The target is a bacterial SCP2 domain-containing protein.

Target sequence: MPKFPSKEWLDEAVRLTNADPECAIAGKGWKGDFGAVIEAEQGKLDKPFVIHVEPGDCDIKRARVLSDPDDLDELEPVYLARAPYSVWKQLLLGTLDPVEAVLKRRISMRGDLQPLIERMRYKGIADRVFAALKTEFPDGP

Starting nanobody, numbered sequentially along the chain: QLQLVESGGGLVQAGGSMRLSCAASRNVSNDVMGWHRQAPGKQRELVAKILSSYLLYADSVKGRFTISRDNTKNTVYLQMNSLKVEDTAVYYCAAEFNRDGEDYWGQGTQVTVSS

A model of the two together, with the target as the first chain:
């Protein structure tokens, strides 16, 4: 079972996303790279986990783990999301709605939100990917 | 720079209705827009937020207030119905410009609800 967060978990999530039948449709017209920071949280995640994602032609071209958040800031990704580990966990488990998280400032989002909102109807991709992952959380279920 | 200008405040009797408007100086259709209020001696509190078609309301106003927007006019509205004396406050329009990470605020408009 891959741990969240880890490179193993990320690589499998990317593979499952790219294999999903809705991926090409959801990715059509998308421009811009993504940064995500899973911030450390005492007793749950000791160090931030930093992800950079490059879109391809209607899919994910590349996803990388970076050494620290400063490397991500230097890349100046078009989209940037930051939140503590526990917020990312709640999003994965479906116990926190992503739009609610943005509105209540539980996640910091940088970038034009319109392309993200337009693609909310494809959230089923993320649901199917997470259901197929046997995710291990460092702080338990 | 983004400028926000509120209008529509004033005096209204309890049980009445009022609509506030917030005109933005440029396109805000893709940003989080909201209304906050500050009553005398209290901290500023959230009233409502809108992002695209998604809405968030404070519990104290659910069912009585409606946030909406007209993107062709770069304007956000707050329809306030069944007003209570407790709704008396200065109401502020706010924008969360996620593209640059800045929050922008209007100067506020007074709403006074008399019994």
């Amino acid at each position: 079972m891959p741990k969240f967060p880890s490179k193993e978990w990320l690589d499998e999530a990317v593979r499952l996303t790219n294999a999903d039948p809705e991926c090409a449709i959801a990715g059509k017209g998308w421009k811009g790279d993504f940064g995500a920071v899973i911030e450390a949280e005492q007793g749950k995640l000791d160090k931030p986990f930093v992800i950079h994602v490059e879109p391809g032609d209607c899919d994910i071209k590349r996803a990388r783990v970076l050494s620290d958040p400063d490397d991500l800031d230097e890349l100046e990704p078009v989209y940037l999301a930051r939140a503590p580990y526990s917020v990312w966990k709640q999003l994965l488990l479906g116990t926190l709605d992503p739009v609610e998280a943005v509105l209540k400032r539980r996640i910091s989002m940088r970038g034009d939100l319109q392309p993200l909102i337009e693609r909310m109807r494809y959230k089923g991709i993320a649901d199917r990917v997470f259901a197929a992952l046997k995710t291990e959380f460092p702080d338990g279920p | 720079q983004l400028q926000l200008v509120e209008s529509g405040g004033g005096l209204v009797q309890a049980g009445g209705s009022m609509r506030l408007s917030c005109a933005a100086s440029r396109n805000v259709s893709n940003d989080v827009m909201g209304w906050h209020r500050q009553a005398p001696g209290k901290q500023r509190e959230l009233v409502a937020k809108i992002l695209s078609s998604y809405l968030l309301y404070a519990d104290s106003v659910k069912g009585r207030f409606t946030i909406s927007r007209d993107n062709t006019k770069n304007t956000v509205y707050l329809q306030m119905n069944s007003l209570k004396v407790e709704d008396t406050a200065v109401y502020y329009c706010a924008a969360e410009f996620n593209r640059d990470g800045e929050d922008y605020w209007g100067q506020g408009t007074q709403v006074t609800v008399s019994s």

Every structure and every effect on binding described here comes from computation, not from measurement.

The first variant carries E102K in the binder's CDR3, and by the score it is level with its parent, the starting design. Neither glutamate nor lysine holds a steady contact with the target, which may be why reversing the charge matters so little. Elsewhere, binder Tyr54 loses touch with target Ile117 and binder Asn98 loses its hydrogen bond to target Met109, at no evident cost. The parent is retained.

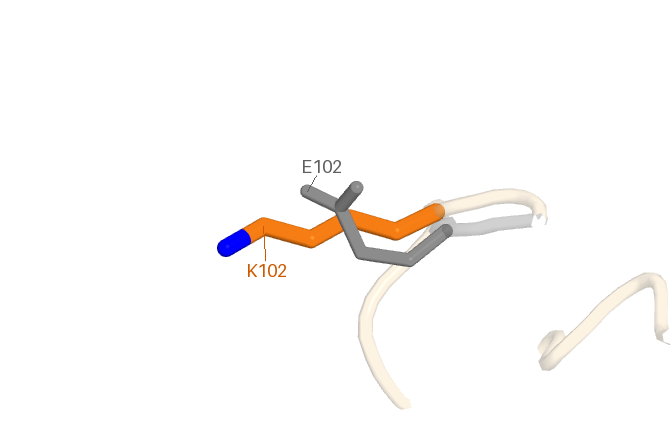
E102K, with no target residue near enough to draw; close-ups show the old side chain in gray, the new one in orange and target residues in blue. These views use one predicted model apiece and draw its polar contacts as dashes; the description keeps to bonds found in a majority of the models.

E96D, also in CDR3, is strongly disfavored by the calculation. In the parent, Glu96 lies against target Arg105 and forms a salt bridge with it, whereas the variant cannot be placed reliably on the target. Aspartate keeps the charge but is one methylene shorter, so reach probably matters here as well as charge.

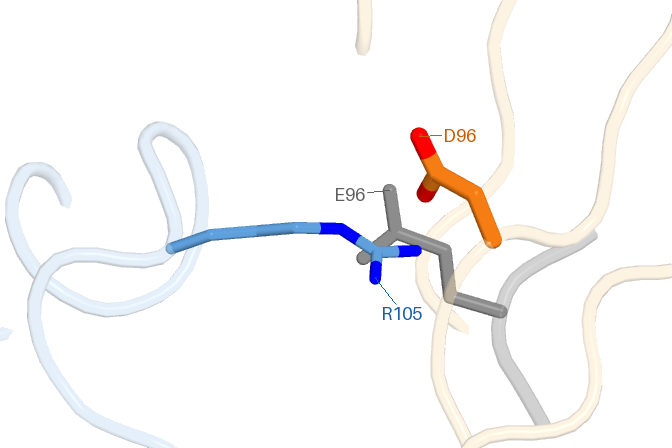
E96D overlaid on the parent's pose, beside target Arg105.

With L51R in CDR2, predicted binding is much weaker. Leu51 normally rests on a hydrophobic patch formed by target Leu103, Leu113 and Ile117, and the arginine variant yields no trustworthy complex. A likely reason is the cost of taking a long, charged side chain out of water and putting it among aliphatic groups.

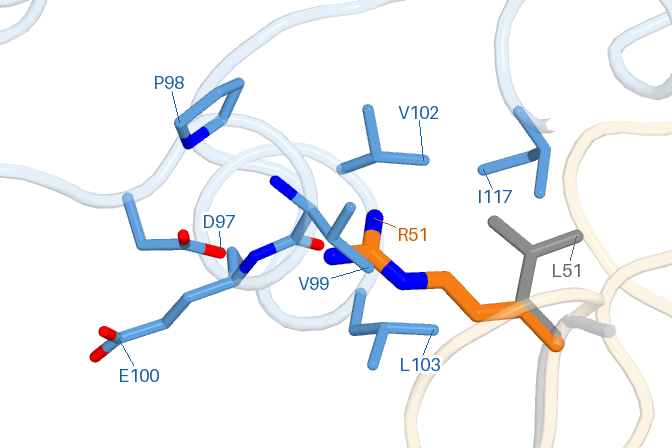
L51R overlaid on the parent's pose, with target residues including Val99, Leu103 and Ile117.

Pairing V32A in CDR1 with E96D in CDR3 gives a variant that underperforms badly in silico. The parent's Val32 touches target Leu103 and its Glu96 pairs with target Arg105, but with both shortened, no dependable binding mode emerges. E96D was already very costly alone, so this says little about alanine at position 32.

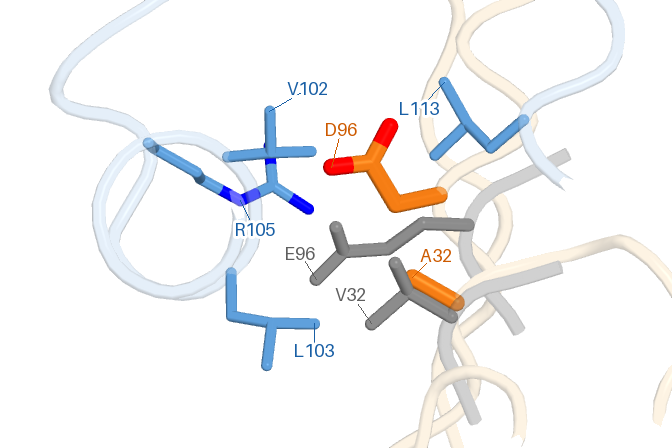
V32A and E96D, with target Val102, Leu103, Arg105 and Leu113.

The CDR3 substitution R99F is far inferior by the score. Binder Arg99 lies against target Asp112, while the phenylalanine variant has no well-defined position on the target. Exchanging a flexible cation for a rigid, nonpolar ring may suit this acidic neighbor poorly, although the parent shows no salt bridge between the two.

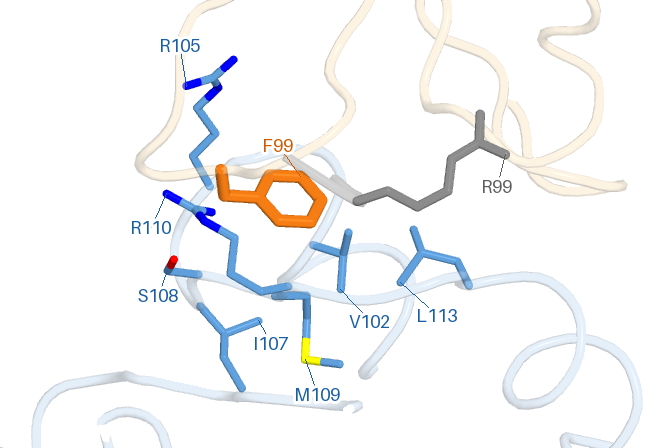
R99F overlaid on the parent's pose, with target residues including Arg105, Met109 and Arg110.

When CDR2 takes L51Y, the modelled interface deteriorates sharply. Leucine's contacts with target Leu103, Leu113 and Ile117 give way to an arrangement too uncertain to interpret. Tyrosine and arginine are both larger and more polar than leucine, which suggests that this site calls for a compact hydrophobic group.

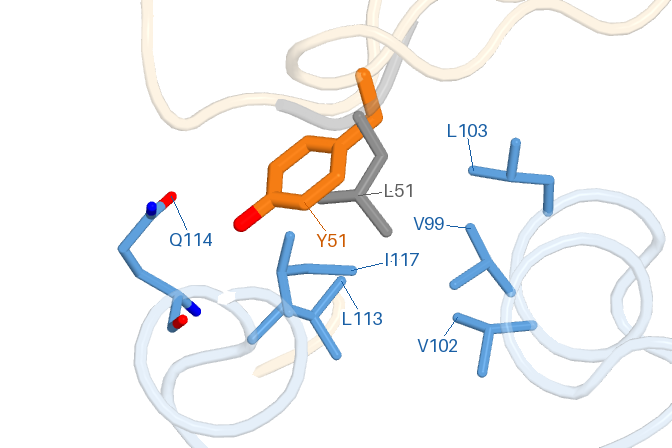
L51Y, with target residues including Leu103, Leu113 and Ile117.

Y54S in CDR2 together with R99K in CDR3 is heavily disfavored by the calculation. In the parent, Tyr54 covers target Val99 and Ile117, and binder Arg99 meets target Asp112. The variant finds no convincing fit. Serine gives up a broad packing surface, and lysine keeps the charge without the guanidinium group, so either could be responsible.

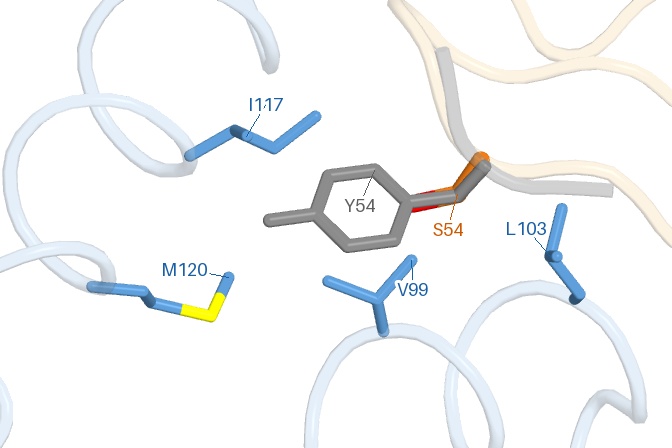
Y54S, with target Val99, Leu103, Ile117 and Met120.

K49L, in CDR2, makes predicted binding far weaker. Lys49 sits near the like charge of target Arg105, which looks like a liability, but it also leans on target Leu103 and hydrogen-bonds to that residue's backbone. With leucine, the binder's placement becomes uncertain. A leucine side chain cannot donate that bond, and the loss plausibly outweighs any relief from repulsion.

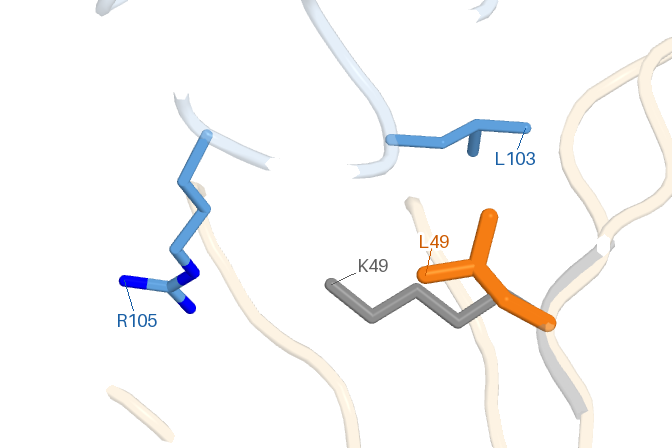
K49L overlaid on the parent's pose, with target Leu103 and Arg105.

A variant combining N30R in CDR1 and D100I in CDR3 outperforms the parent in silico. Asn30 touches only target Gln114, while Arg30 keeps that contact and adds a salt bridge to target Asp112. Binder position 100 has no lasting contact as either aspartate or isoleucine. The new ion pair is an attractive explanation, but neither substitution is tested alone. Both are carried forward in the new parent.

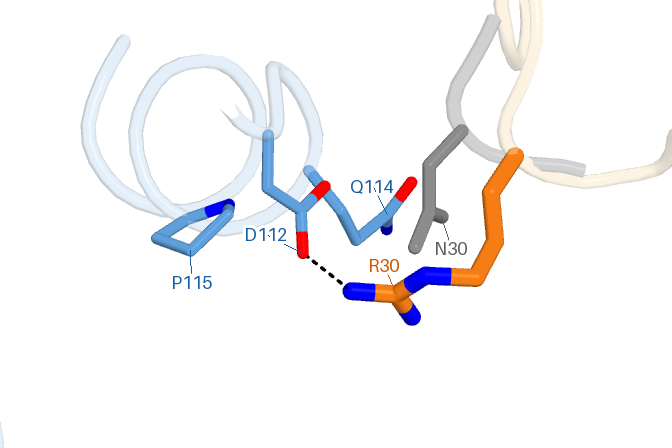
N30R, with target Asp112, Gln114 and Pro115.

On this background, Y54H in CDR2 leaves predicted binding essentially unchanged. Tyrosine reaches target Val99 and Ile117, and histidine only Val99. A smaller aromatic ring appears sufficient even without the second contact, but it offers no clear advantage, and the parent keeps Tyr54.

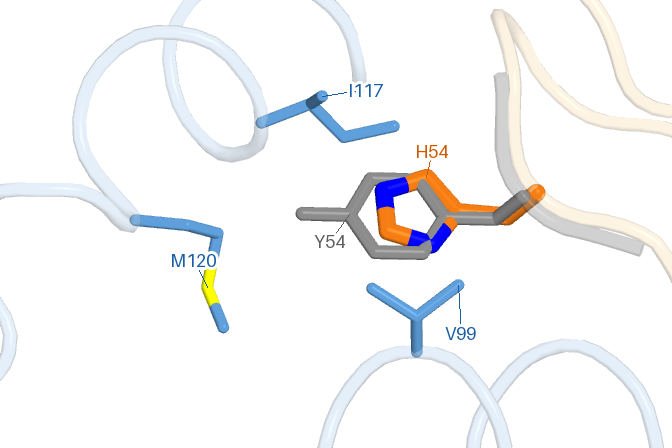
Y54H, with target Val99, Ile117 and Met120.

Y54V, at the same position, is markedly inferior by the score. Valine still touches target Val99 and Ile117, just as tyrosine does, so the contacts do not explain the result. Since histidine is tolerated, a flat ring may fit this surface, or support the loop, better than a short, β-branched side chain.

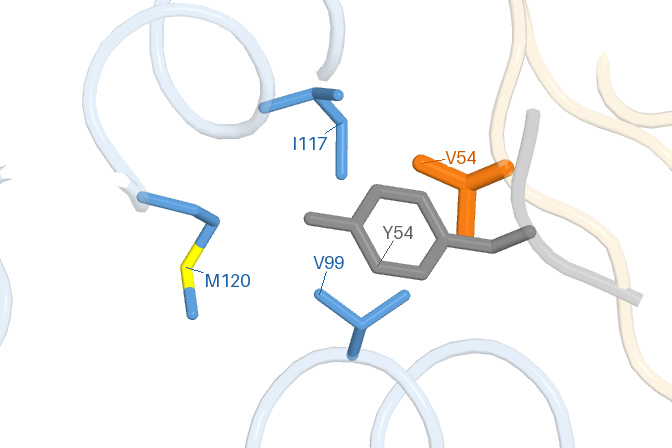
Y54V, with target Val99, Ile117 and Met120.

With V32Y in CDR1 and D103F in CDR3, the modelled interface deteriorates severely. The parent sets Val32 against target Leu103 and uses its own Asp103 for a salt bridge to target Arg105. No credible complex is obtained for the variant. Tyrosine may crowd the hydrophobic patch and phenylalanine cannot form the ion pair, but their effects cannot be separated.

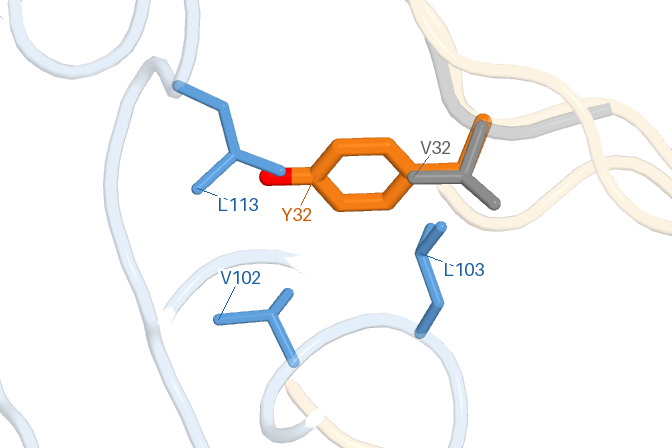
V32Y overlaid on the parent's pose, with target Val102, Leu103 and Leu113.

The single CDR1 substitution V32I is favored by the calculation. Isoleucine preserves valine's contact with target Leu103 and also reaches target Leu113. One extra carbon probably fills spare room over the hydrophobic patch while keeping the β-branched shape. This variant becomes the parent.

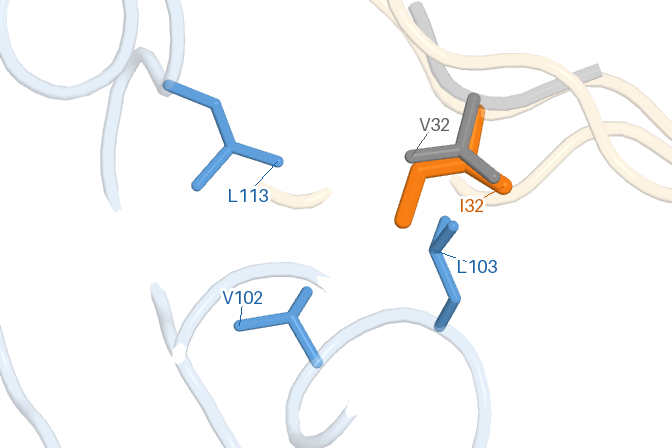
V32I, with target Val102, Leu103 and Leu113.

S52V in CDR2 combined with N98E in CDR3 underperforms by a wide margin in silico. Ser52 only grazes target Ile117, whereas Val52 settles against it. Glu98 stays in contact with target Leu113 but lacks the hydrogen bonds made by Asn98, from its side chain to the backbone of target Met109 and between its main chain and that of target Gly111. Those losses are the likelier cause, though this pair by itself cannot establish that.

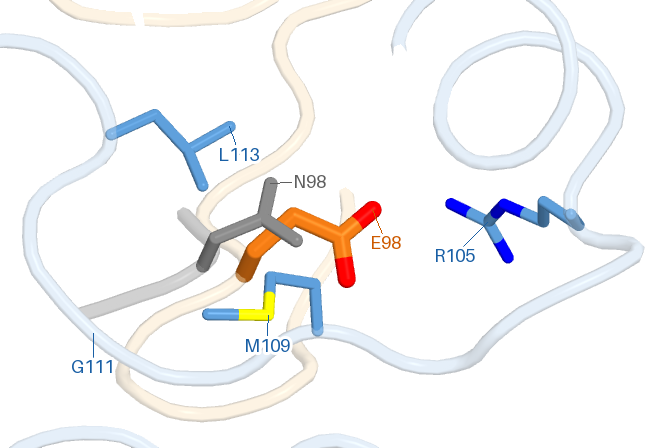
N98E in the double variant, with target Arg105, Met109, Gly111 and Leu113.

For N98E alone, predicted binding is again much weaker. The contact with target Leu113 survives, and the bonds to target Met109 and Gly111 disappear as before, so this substitution is enough for a large loss without S52V. Glutamate is longer than asparagine and has no side-chain donor, and it probably disturbs the close fit of CDR3 along the target backbone.

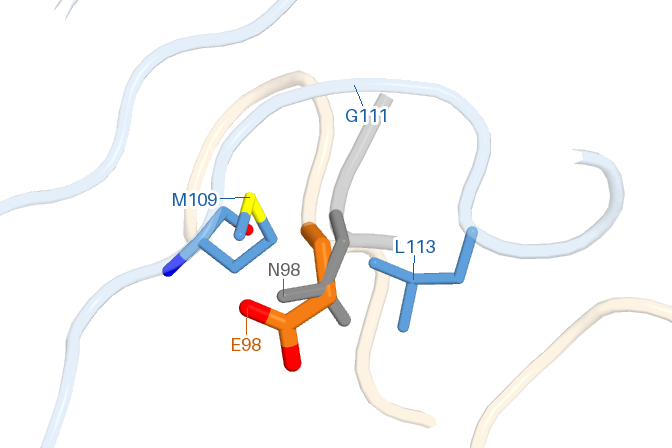
N98E alone, with target Met109, Gly111 and Leu113.

A variant with Y54M in CDR2 and D103W in CDR3 is far inferior by the score. It gives up both the ring that lies on target Val99 and Ile117 and a carboxylate that pairs with target Arg105, and its bound geometry is unresolved. Both variants that replace binder Asp103 fare poorly, but each carries another substitution, so the aspartate's own contribution remains uncertain.

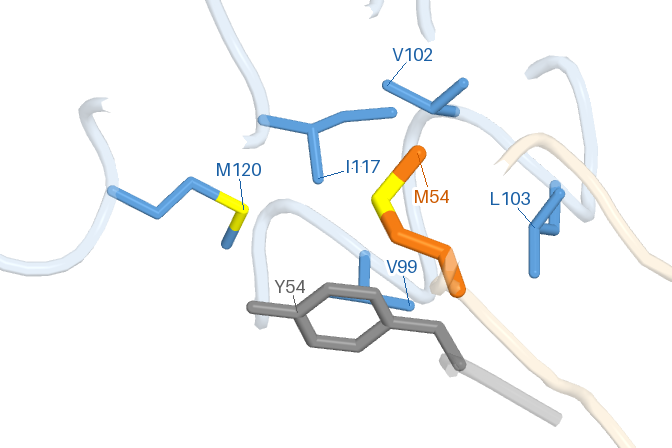
Y54M, with target residues including Val99, Ile117 and Met120.

With F97V in CDR3, the modelled interface improves. Neither phenylalanine nor valine engages the target consistently, but nearby binder Arg99 gains a main-chain hydrogen bond to the backbone of target Gly111. The effect is presumably indirect, with the smaller side chain letting the loop lie more favorably against the target. The substitution is kept.

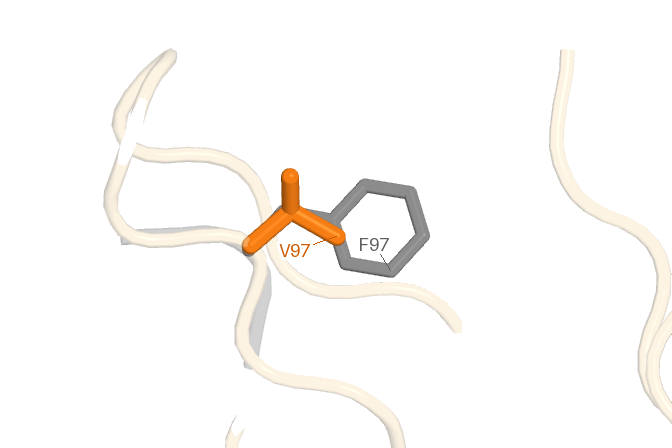
F97V, with no target residue near enough to draw.

The best design overall carries N30R, V32I, F97V and D100I. It is far superior to the start by the score, and its interface is predicted with confidence.

Final sequence: QLQLVESGGGLVQAGGSMRLSCAASRNVSRDIMGWHRQAPGKQRELVAKILSSYLLYADSVKGRFTISRDNTKNTVYLQMNSLKVEDTAVYYCAAEVNRIGEDYWGQGTQVTVSS

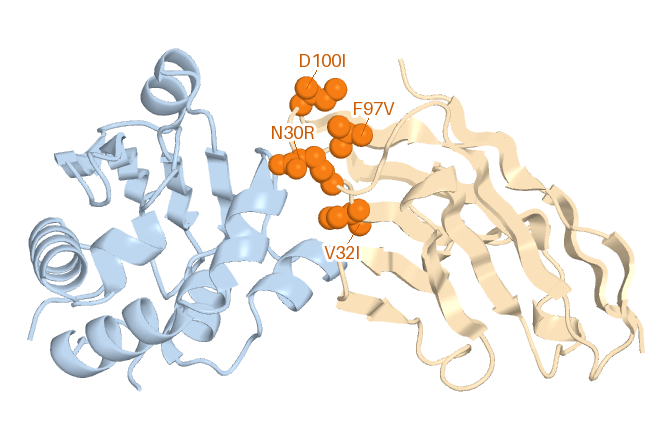
The whole final complex, with the target in pale blue, the binder in pale orange and side chains that differ from the start as orange spheres.

Against this target, the predictions favor a binder that covers the hydrophobic helical surface of Val99, Leu103, Leu113 and Ile117 with closely fitting side chains. On the binder, that means isoleucine at 32, leucine at 51 and an aromatic ring, tyrosine or histidine, at 54. Binder Leu56 also rests on target Leu103 and Lys104, though it is never varied.

Around this patch, the calculations favor complementary charges and hydrogen bonds to the target's backbone. Binder Glu96 and Asp103 pair with target Arg105, and binder Arg30, tested only alongside Ile100, pairs with target Asp112. Binder Lys49 bonds to the main chain of target Leu103, binder Asn98 to that of Met109 and Gly111, and binder Arg99 to that of Gly111. Valine is preferred to phenylalanine at binder position 97, despite making no steady contact.

The predictions argue against large or charged residues at binder position 51, leucine at 49, valine at 54, a shorter acid at 96, glutamate at 98 and phenylalanine at 99. Bulky aromatics at binder positions 32 and 103 are also suspect, although that evidence comes only from paired substitutions.